User: The target is a GNAT family acetyltransferase from Bacillota: MHFSTDSNIPLNQLVNLYNDVGWSNYTTNPTKLKEAIINSLHVLSLWENETLIGLIRTVGDGVSIIYIQDLLILKPFQNKGLGSQLLTTTLNK

The starting nanobody, numbered sequentially, is: QVQLVESGGGVVQAGGSLRLSCAASGSISRNSIMAWYRQAPGNVRRLVAAITSGGSIINYEDSVRGRFTISRDNAENTVSLQMNSLKPEDTAIYYCNVRNFPPGRLGAEDSWGQGTQVTVSS

Modelled complex:
Amino acid sequence: MHFSTDSNIPLNQLVNLYNDVGWSNYTTNPTKLKEAIINSLHVLSLWENETLIGLIRTVGDGVSIIYIQDLLILKPFQNKGLGSQLLTTTLNK
Amino acid sequence: QVQLVESGGGVVQAGGSLRLSCAASGSISRNSIMAWYRQAPGNVRRLVAAITSGGSIINYEDSVRGRFTISRDNAENTVSLQMNSLKPEDTAIYYCNVRNFPPGRLGAEDSWGQGTQVTVSS
Repeated sequence: MHFSTDSNIPLNQLVNLYNDVGWSNYTTNPTKLKEAIINSLHVLSLWENETLIGLIRTVGDGVSIIYIQDLLILKPFQNKGLGSQLLTTTLNK
Repeated sequence: QVQLVESGGGVVQAGGSLRLSCAASGSISRNSIMAWYRQAPGNVRRLVAAITSGGSIINYEDSVRGRFTISRDNAENTVSLQMNSLKPEDTAIYYCNVRNFPPGRLGAEDSWGQGTQVTVSS
């Protein structure tokens, strides 16, 4: 598995992740979702080869305010500490 | 369209072992996710184990961790579940699942097998 900071994530992978966790409101306009990810302050994604397993993104000014906007892990791989890894890795930036 | 066929179910004594196998036919994407679920009578279908295409990420339900082992063979498009130290509580219909990412489609496509009965007698 590997982490990536590349915010240019394939649309089919974003749709799968958000739909899997029940965030289907975000996938009714997939182009808008991809644009939001690209414009985020920090993006960290977890991959196994070409499969998106998880994502964290933050918003804010990077100085006074940083909000964790999204933190998602595919349901089959939840409850094994992957979400905590994404969070810890992002906060250590 | 992906078609899945489970095999290896049956009746076994508590403490015994079974190996389930699931053969997938049709177009399987290289980034597919394979899993086993089970459904006991009167309950919802629940995850047992999941494995990524490269096998680097594997998850197990807590009650089967250390007893069950998921594996997949990408050359044969099969996923297997080795079930050791079986308990009566493991009695259920076991379903194979493949999540596929077909080219030209937005999102993923889930395919399910017909299920195979596992019965563990005390």

Model: All structures and binding effects here are computational predictions, with no experimental measurements behind them.

User: What does T52D/G54T/S56W do in the first round?

Model: Computed binding goes down sharply, leaving no reliable pose. In the starting design, these CDR2 residues all engage target E48: T52 by packing, G54 and S56 by hydrogen bonds. An aspartate may repel that glutamate, though any of the mutations could be responsible.

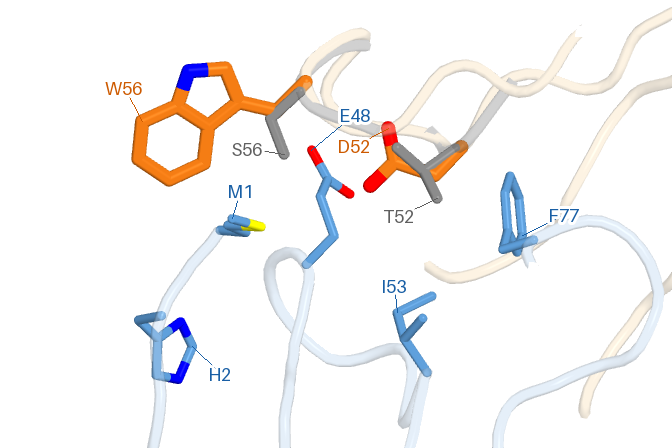
S56W and T52D overlaid on the starting pose near target M1, E48 and F77, with old side chains gray, new ones orange and target residues blue. The close-ups each come from a single predicted structure, whose polar contacts are dashed; the text goes by what most predictions agree on, which may be fewer bonds.

User: What about F101I, in CDR3?

Model: Computed binding goes up, making this the baseline. Isoleucine packs against target N16 as phenylalanine did. Binder P102 gains a backbone hydrogen bond to target N12, while binder S56 loses its bond to target M1. The smaller side chain may let the loop settle closer.

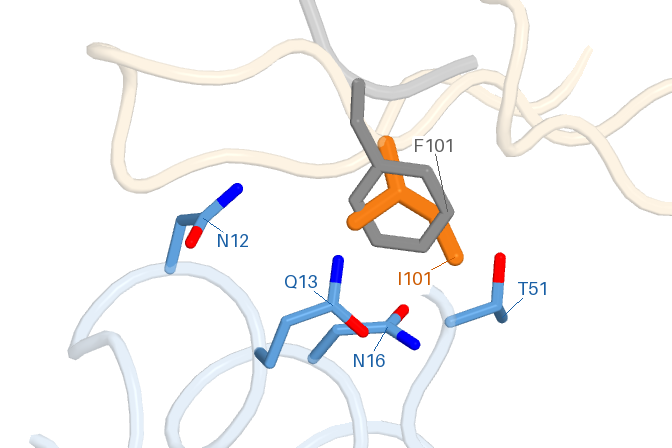
F101I beside target N12, Q13 and N16.

User: And A50Y/S56N on that baseline?

Model: Computed binding goes far down, and no dependable pose emerges. In CDR2, A50 sits against target P76 and F77, where tyrosine may not fit. Replacing S56 could also disturb its hydrogen bonds to target E48.

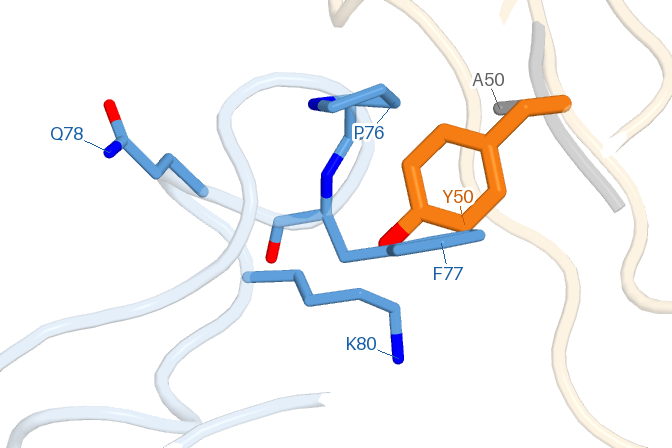
A50Y overlaid on the baseline pose near target P76 and F77.

User: How does T52I/L106F fare?

Model: It sends computed binding down steeply. I52 keeps threonine's packing and adds target T51, but cannot make the hydrogen bond that T52 forms with target E48 in the baseline. Binder G54 and S56 lose contacts with E48 too. In CDR3, F106 adds target V15 to leucine's partners, L11 and P30. The extra packing apparently fails to offset the lost polar contact.

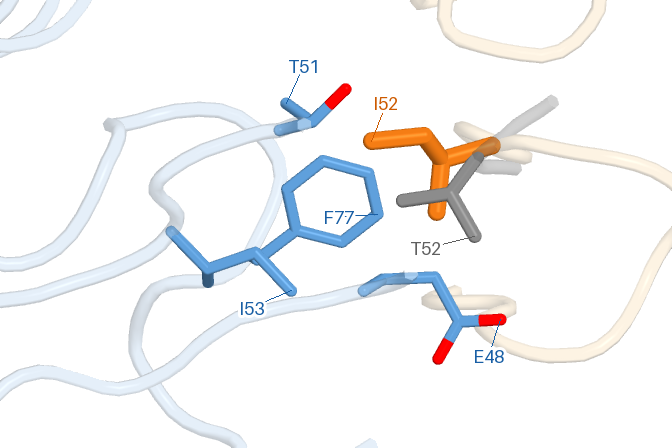
T52I among target E48, T51 and F77.

User: What happens with I57K/P103N?

Model: Computed binding goes down heavily, and the pose becomes uncertain. CDR2's I57 rests on target M1, I53 and F77, a hydrophobic patch that probably suits a charge poorly. CDR3's P103 only grazes target N12, although proline may help shape the loop.

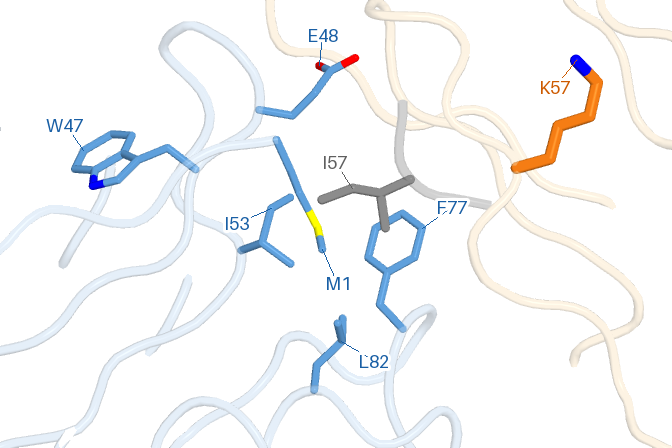
I57K overlaid on the baseline pose near target M1, I53 and F77.

User: What comes of R99N/A108H, both in CDR3?

Model: Computed binding goes down. R99 forms a salt bridge with target D20 and a hydrogen bond with target N16, whereas the short, neutral N99 scarcely reaches either. H108 packs against target N19 and D20, where alanine only brushed N16, but that seems too little to replace the charge pair.

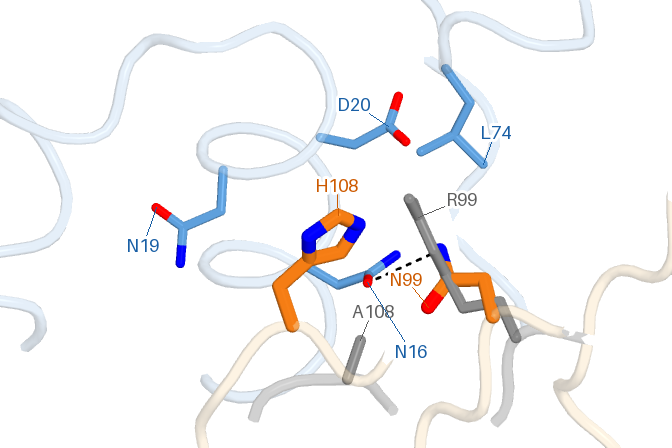
R99N and A108H near target N16, N19 and D20.

User: And G54E/I58L/P103R?

Model: There is a large drop in computed binding, with no trustworthy pose. G54's backbone bonds to target E48, so glutamate there may bring like charges together. I58 and P103 only skim target K80 and N12, respectively, but their mutations cannot be ruled out.

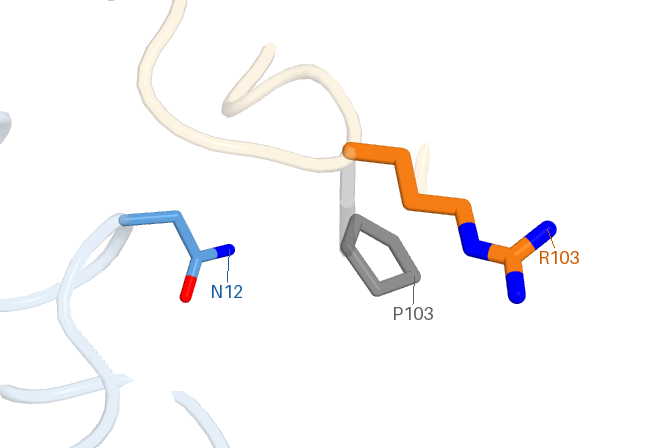
P103R overlaid on the baseline pose near target N12.

User: What does N59V do alone?

Model: Computed binding goes down sharply, and the binder has no convincing placement. N59, in CDR2, hydrogen-bonds to the backbone of target P76 and Q78 and packs against F77 and K80. Valine's side chain cannot make such bonds, which suggests the amide anchors the binder to this target loop.

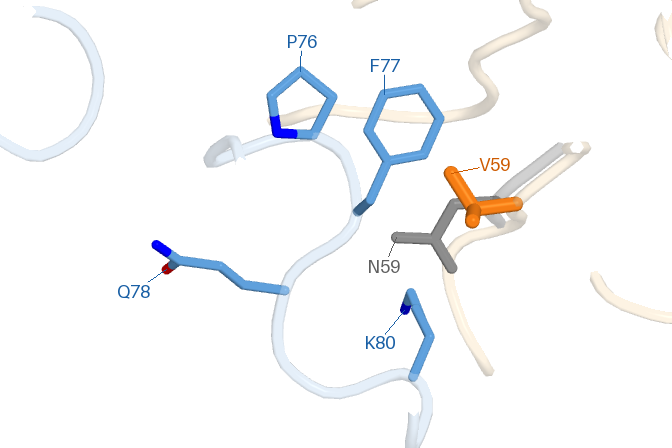
N59V beside target P76, F77, Q78 and K80.

User: How about S53P/S56T, in CDR2?

Model: Computed binding is about unchanged, so the baseline stays. T56 retains a hydroxyl and reproduces serine's contacts with target E48. P53, like serine, touches the target only lightly, and binder N31 loses a backbone bond to target T51 at little apparent cost.

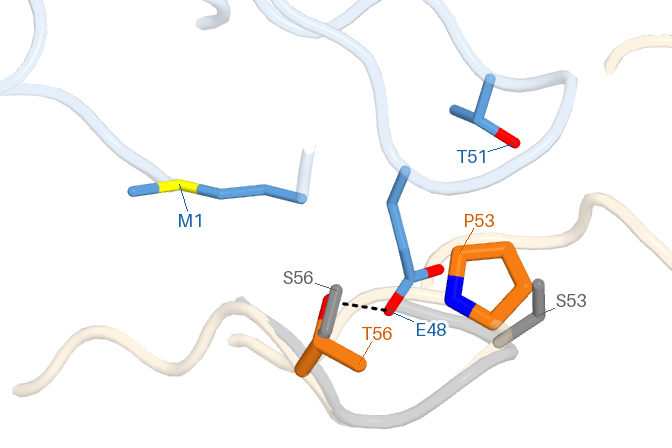
S56T and S53P near target M1, E48 and T51.

User: And I58T, in the same loop?

Model: Computed binding holds roughly level, and the mutation is not kept. T58 makes a backbone hydrogen bond to target K80, which isoleucine hardly touched, but this brings no clear benefit.

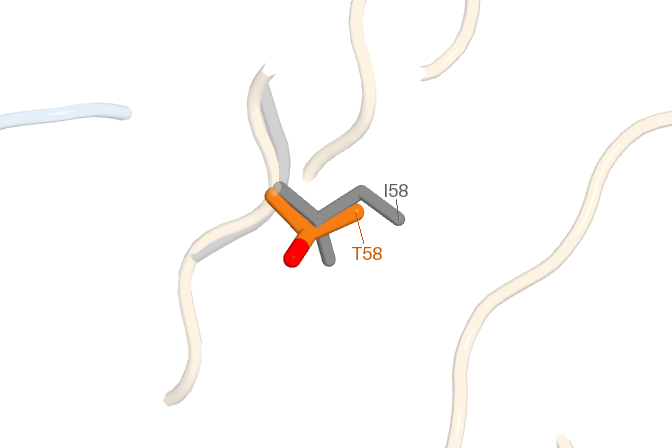
I58T, with no target residue close enough to be drawn.

User: What follows from I33H/I101H?

Model: Computed binding goes a long way down, without a credible pose. CDR1's I33 packs against target F77, and I101 against target N16. A more polar ring may fit either site badly, but the two effects cannot be separated.

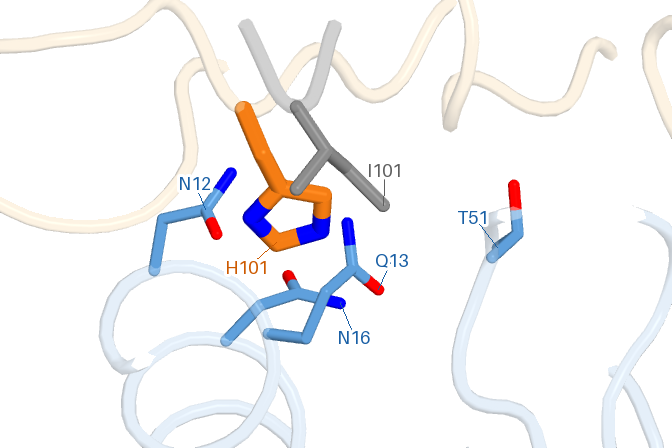
I101H overlaid on the baseline pose near target N12, Q13 and N16.

User: How does S53T/N59K/R99N turn out?

Model: Computed binding goes down steeply, and the pose is unresolved. S53 has little contact to lose, but the other mutations remove the amide bonded to target P76 and Q78 and the arginine paired with target D20. Losing N59 was already very costly by itself, so that may suffice here.

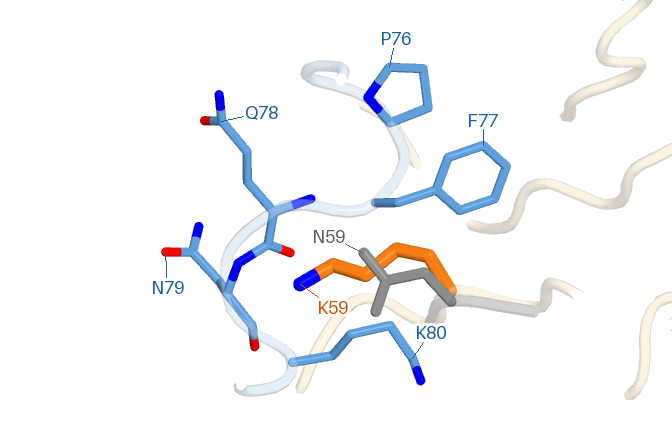
N59K overlaid on the baseline pose near target P76, Q78 and K80.

User: And S53F/G55L/I57V, all in CDR2?

Model: They take computed binding far down, with no reliable placement. Larger side chains at 53 and 55 may distort the turn, where G55's backbone bonds to target E48. Valine may also cover target M1, I53 and F77 less fully than isoleucine.

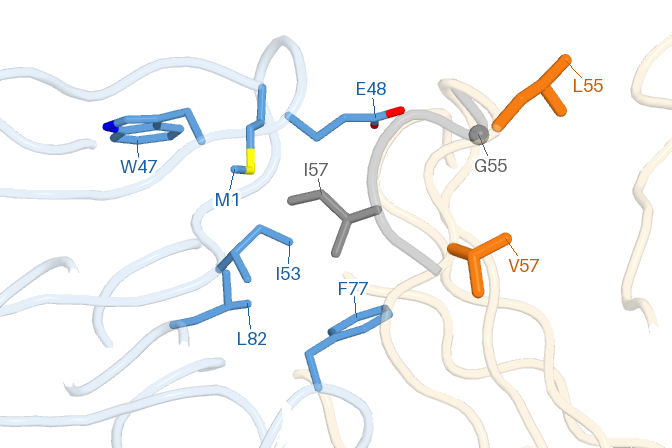
I57V and G55L overlaid on the baseline pose near target M1, E48 and F77.

User: What does T52H/I57L/I58T do?

Model: Computed binding goes up, and all three mutations join the baseline. H52 hydrogen-bonds to target T51 instead of E48, still packing on E48 but leaving F77. L57 keeps the hydrophobic patch and adds target E48, while T58 bonds to target K80 through the backbone. Binder I33 gains target P76, though binder N31, G54 and G55 lose backbone bonds. Since I58T was neutral alone, the gain probably involves 52, 57 or both.

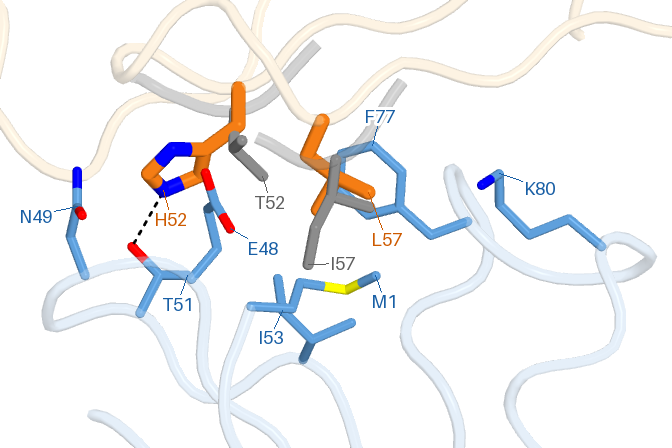
I57L and T52H among target M1, E48, T51, I53 and F77.

User: What about S56R/G107N from there?

Model: Computed binding goes up, and the pair is carried forward. R56 gives up serine's hydrogen bond to target E48 and only brushes E48 and N49. In CDR3, N107 lightly touches target V15, as glycine did, plus N19, and binder L106 gains packing on V15. Arginine might benefit from the nearby negative charge, but these contacts do not clearly explain the gain.

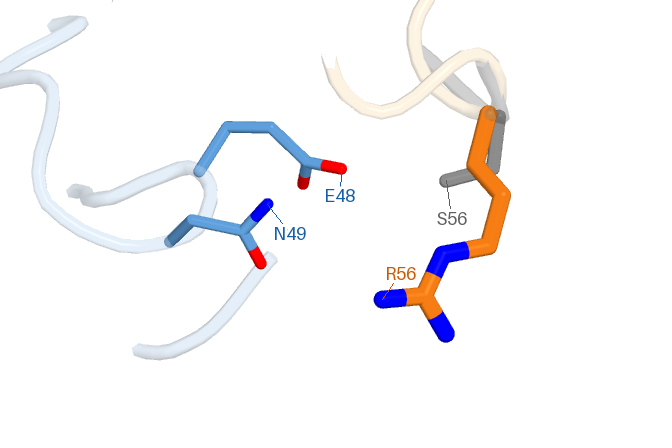
S56R near target E48 and N49.

User: And N31V/G54Y/L106R?

Model: Computed binding goes down heavily, leaving the pose in doubt. Valine removes the CDR1 amide that bonds to target T51 and packs on E50. Tyrosine may strain the turn near target N49, and arginine puts a charge where L106 meets the hydrophobic target L11 and V15. Each is a plausible cause.

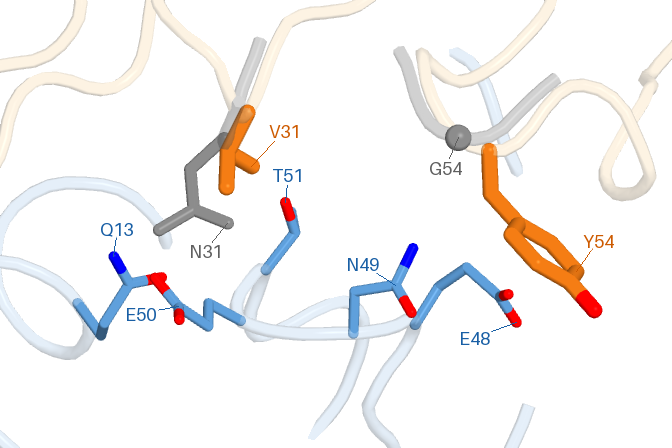
N31V and G54Y near target N49, E50 and T51.

User: How does N31H/L106V compare with the baseline?

Model: Computed binding goes down. H31 hydrogen-bonds to target E50 and keeps a link to T51 through the backbone, and binder G54, R56 and L57 gain backbone bonds to the target. However, the shorter V106 holds target V15 while losing L11, which may outweigh those additions.

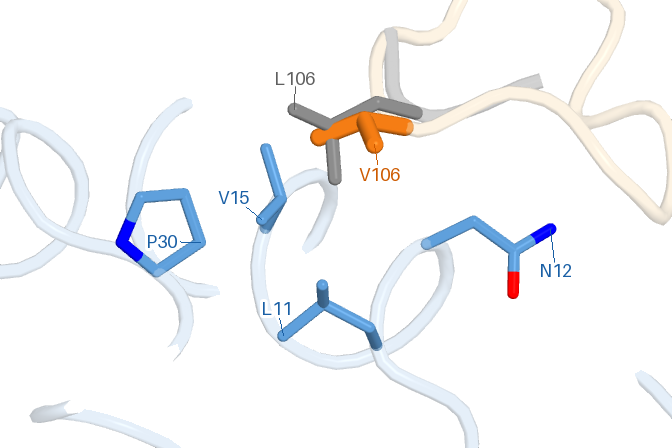
L106V near target L11, V15 and P30.

User: Which design is best overall, and what does this target want?

Model: The best carries T52H/S56R/I57L/I58T/F101I/G107N, with a confidently modelled interface and predicted binding far above the start: QVQLVESGGGVVQAGGSLRLSCAASGSISRNSIMAWYRQAPGNVRRLVAAIHSGGRLTNYEDSVRGRFTISRDNAENTVSLQMNSLKPEDTAIYYCNVRNIPPGRLNAEDSWGQGTQVTVSS

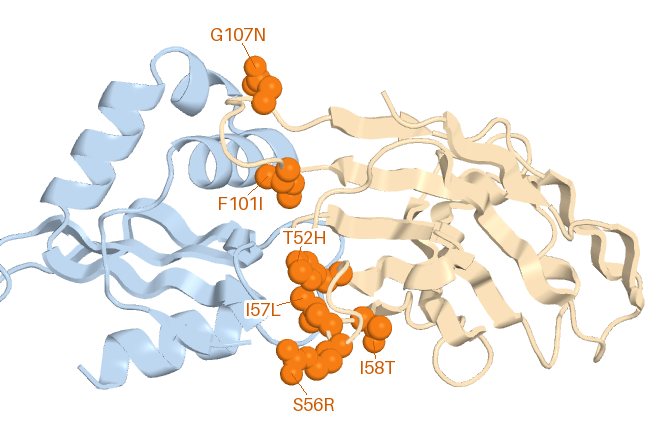
The final complex, target pale blue and binder pale orange, with side chains that differ from the start as orange spheres.

The predictions favor a binder that covers the target's P76 and F77 with a small A50 and hydrophobic I33 and L47, and its M1, I53 and F77 with leucine or isoleucine at 57. Binder N59 has the clearest support, as an amide bonding to the target backbone. Around target E48, E50 and T51, the favored design places a hydrogen-bonding histidine at 52, asparagine at 31 and arginine at 30, which forms a salt bridge with E50.

Along the target helix, the predictions favor R99 paired with D20, isoleucine over phenylalanine at 101 against N16, and L106 spanning L11 and V15. Binder positions 56 and 58 allow some variety.

They argue against replacing N59 and, less certainly because those mutations came in groups, against losing R99, putting acids near target E48, placing charges on the hydrophobic patches, or adding bulk at binder positions 50, 54 and 55.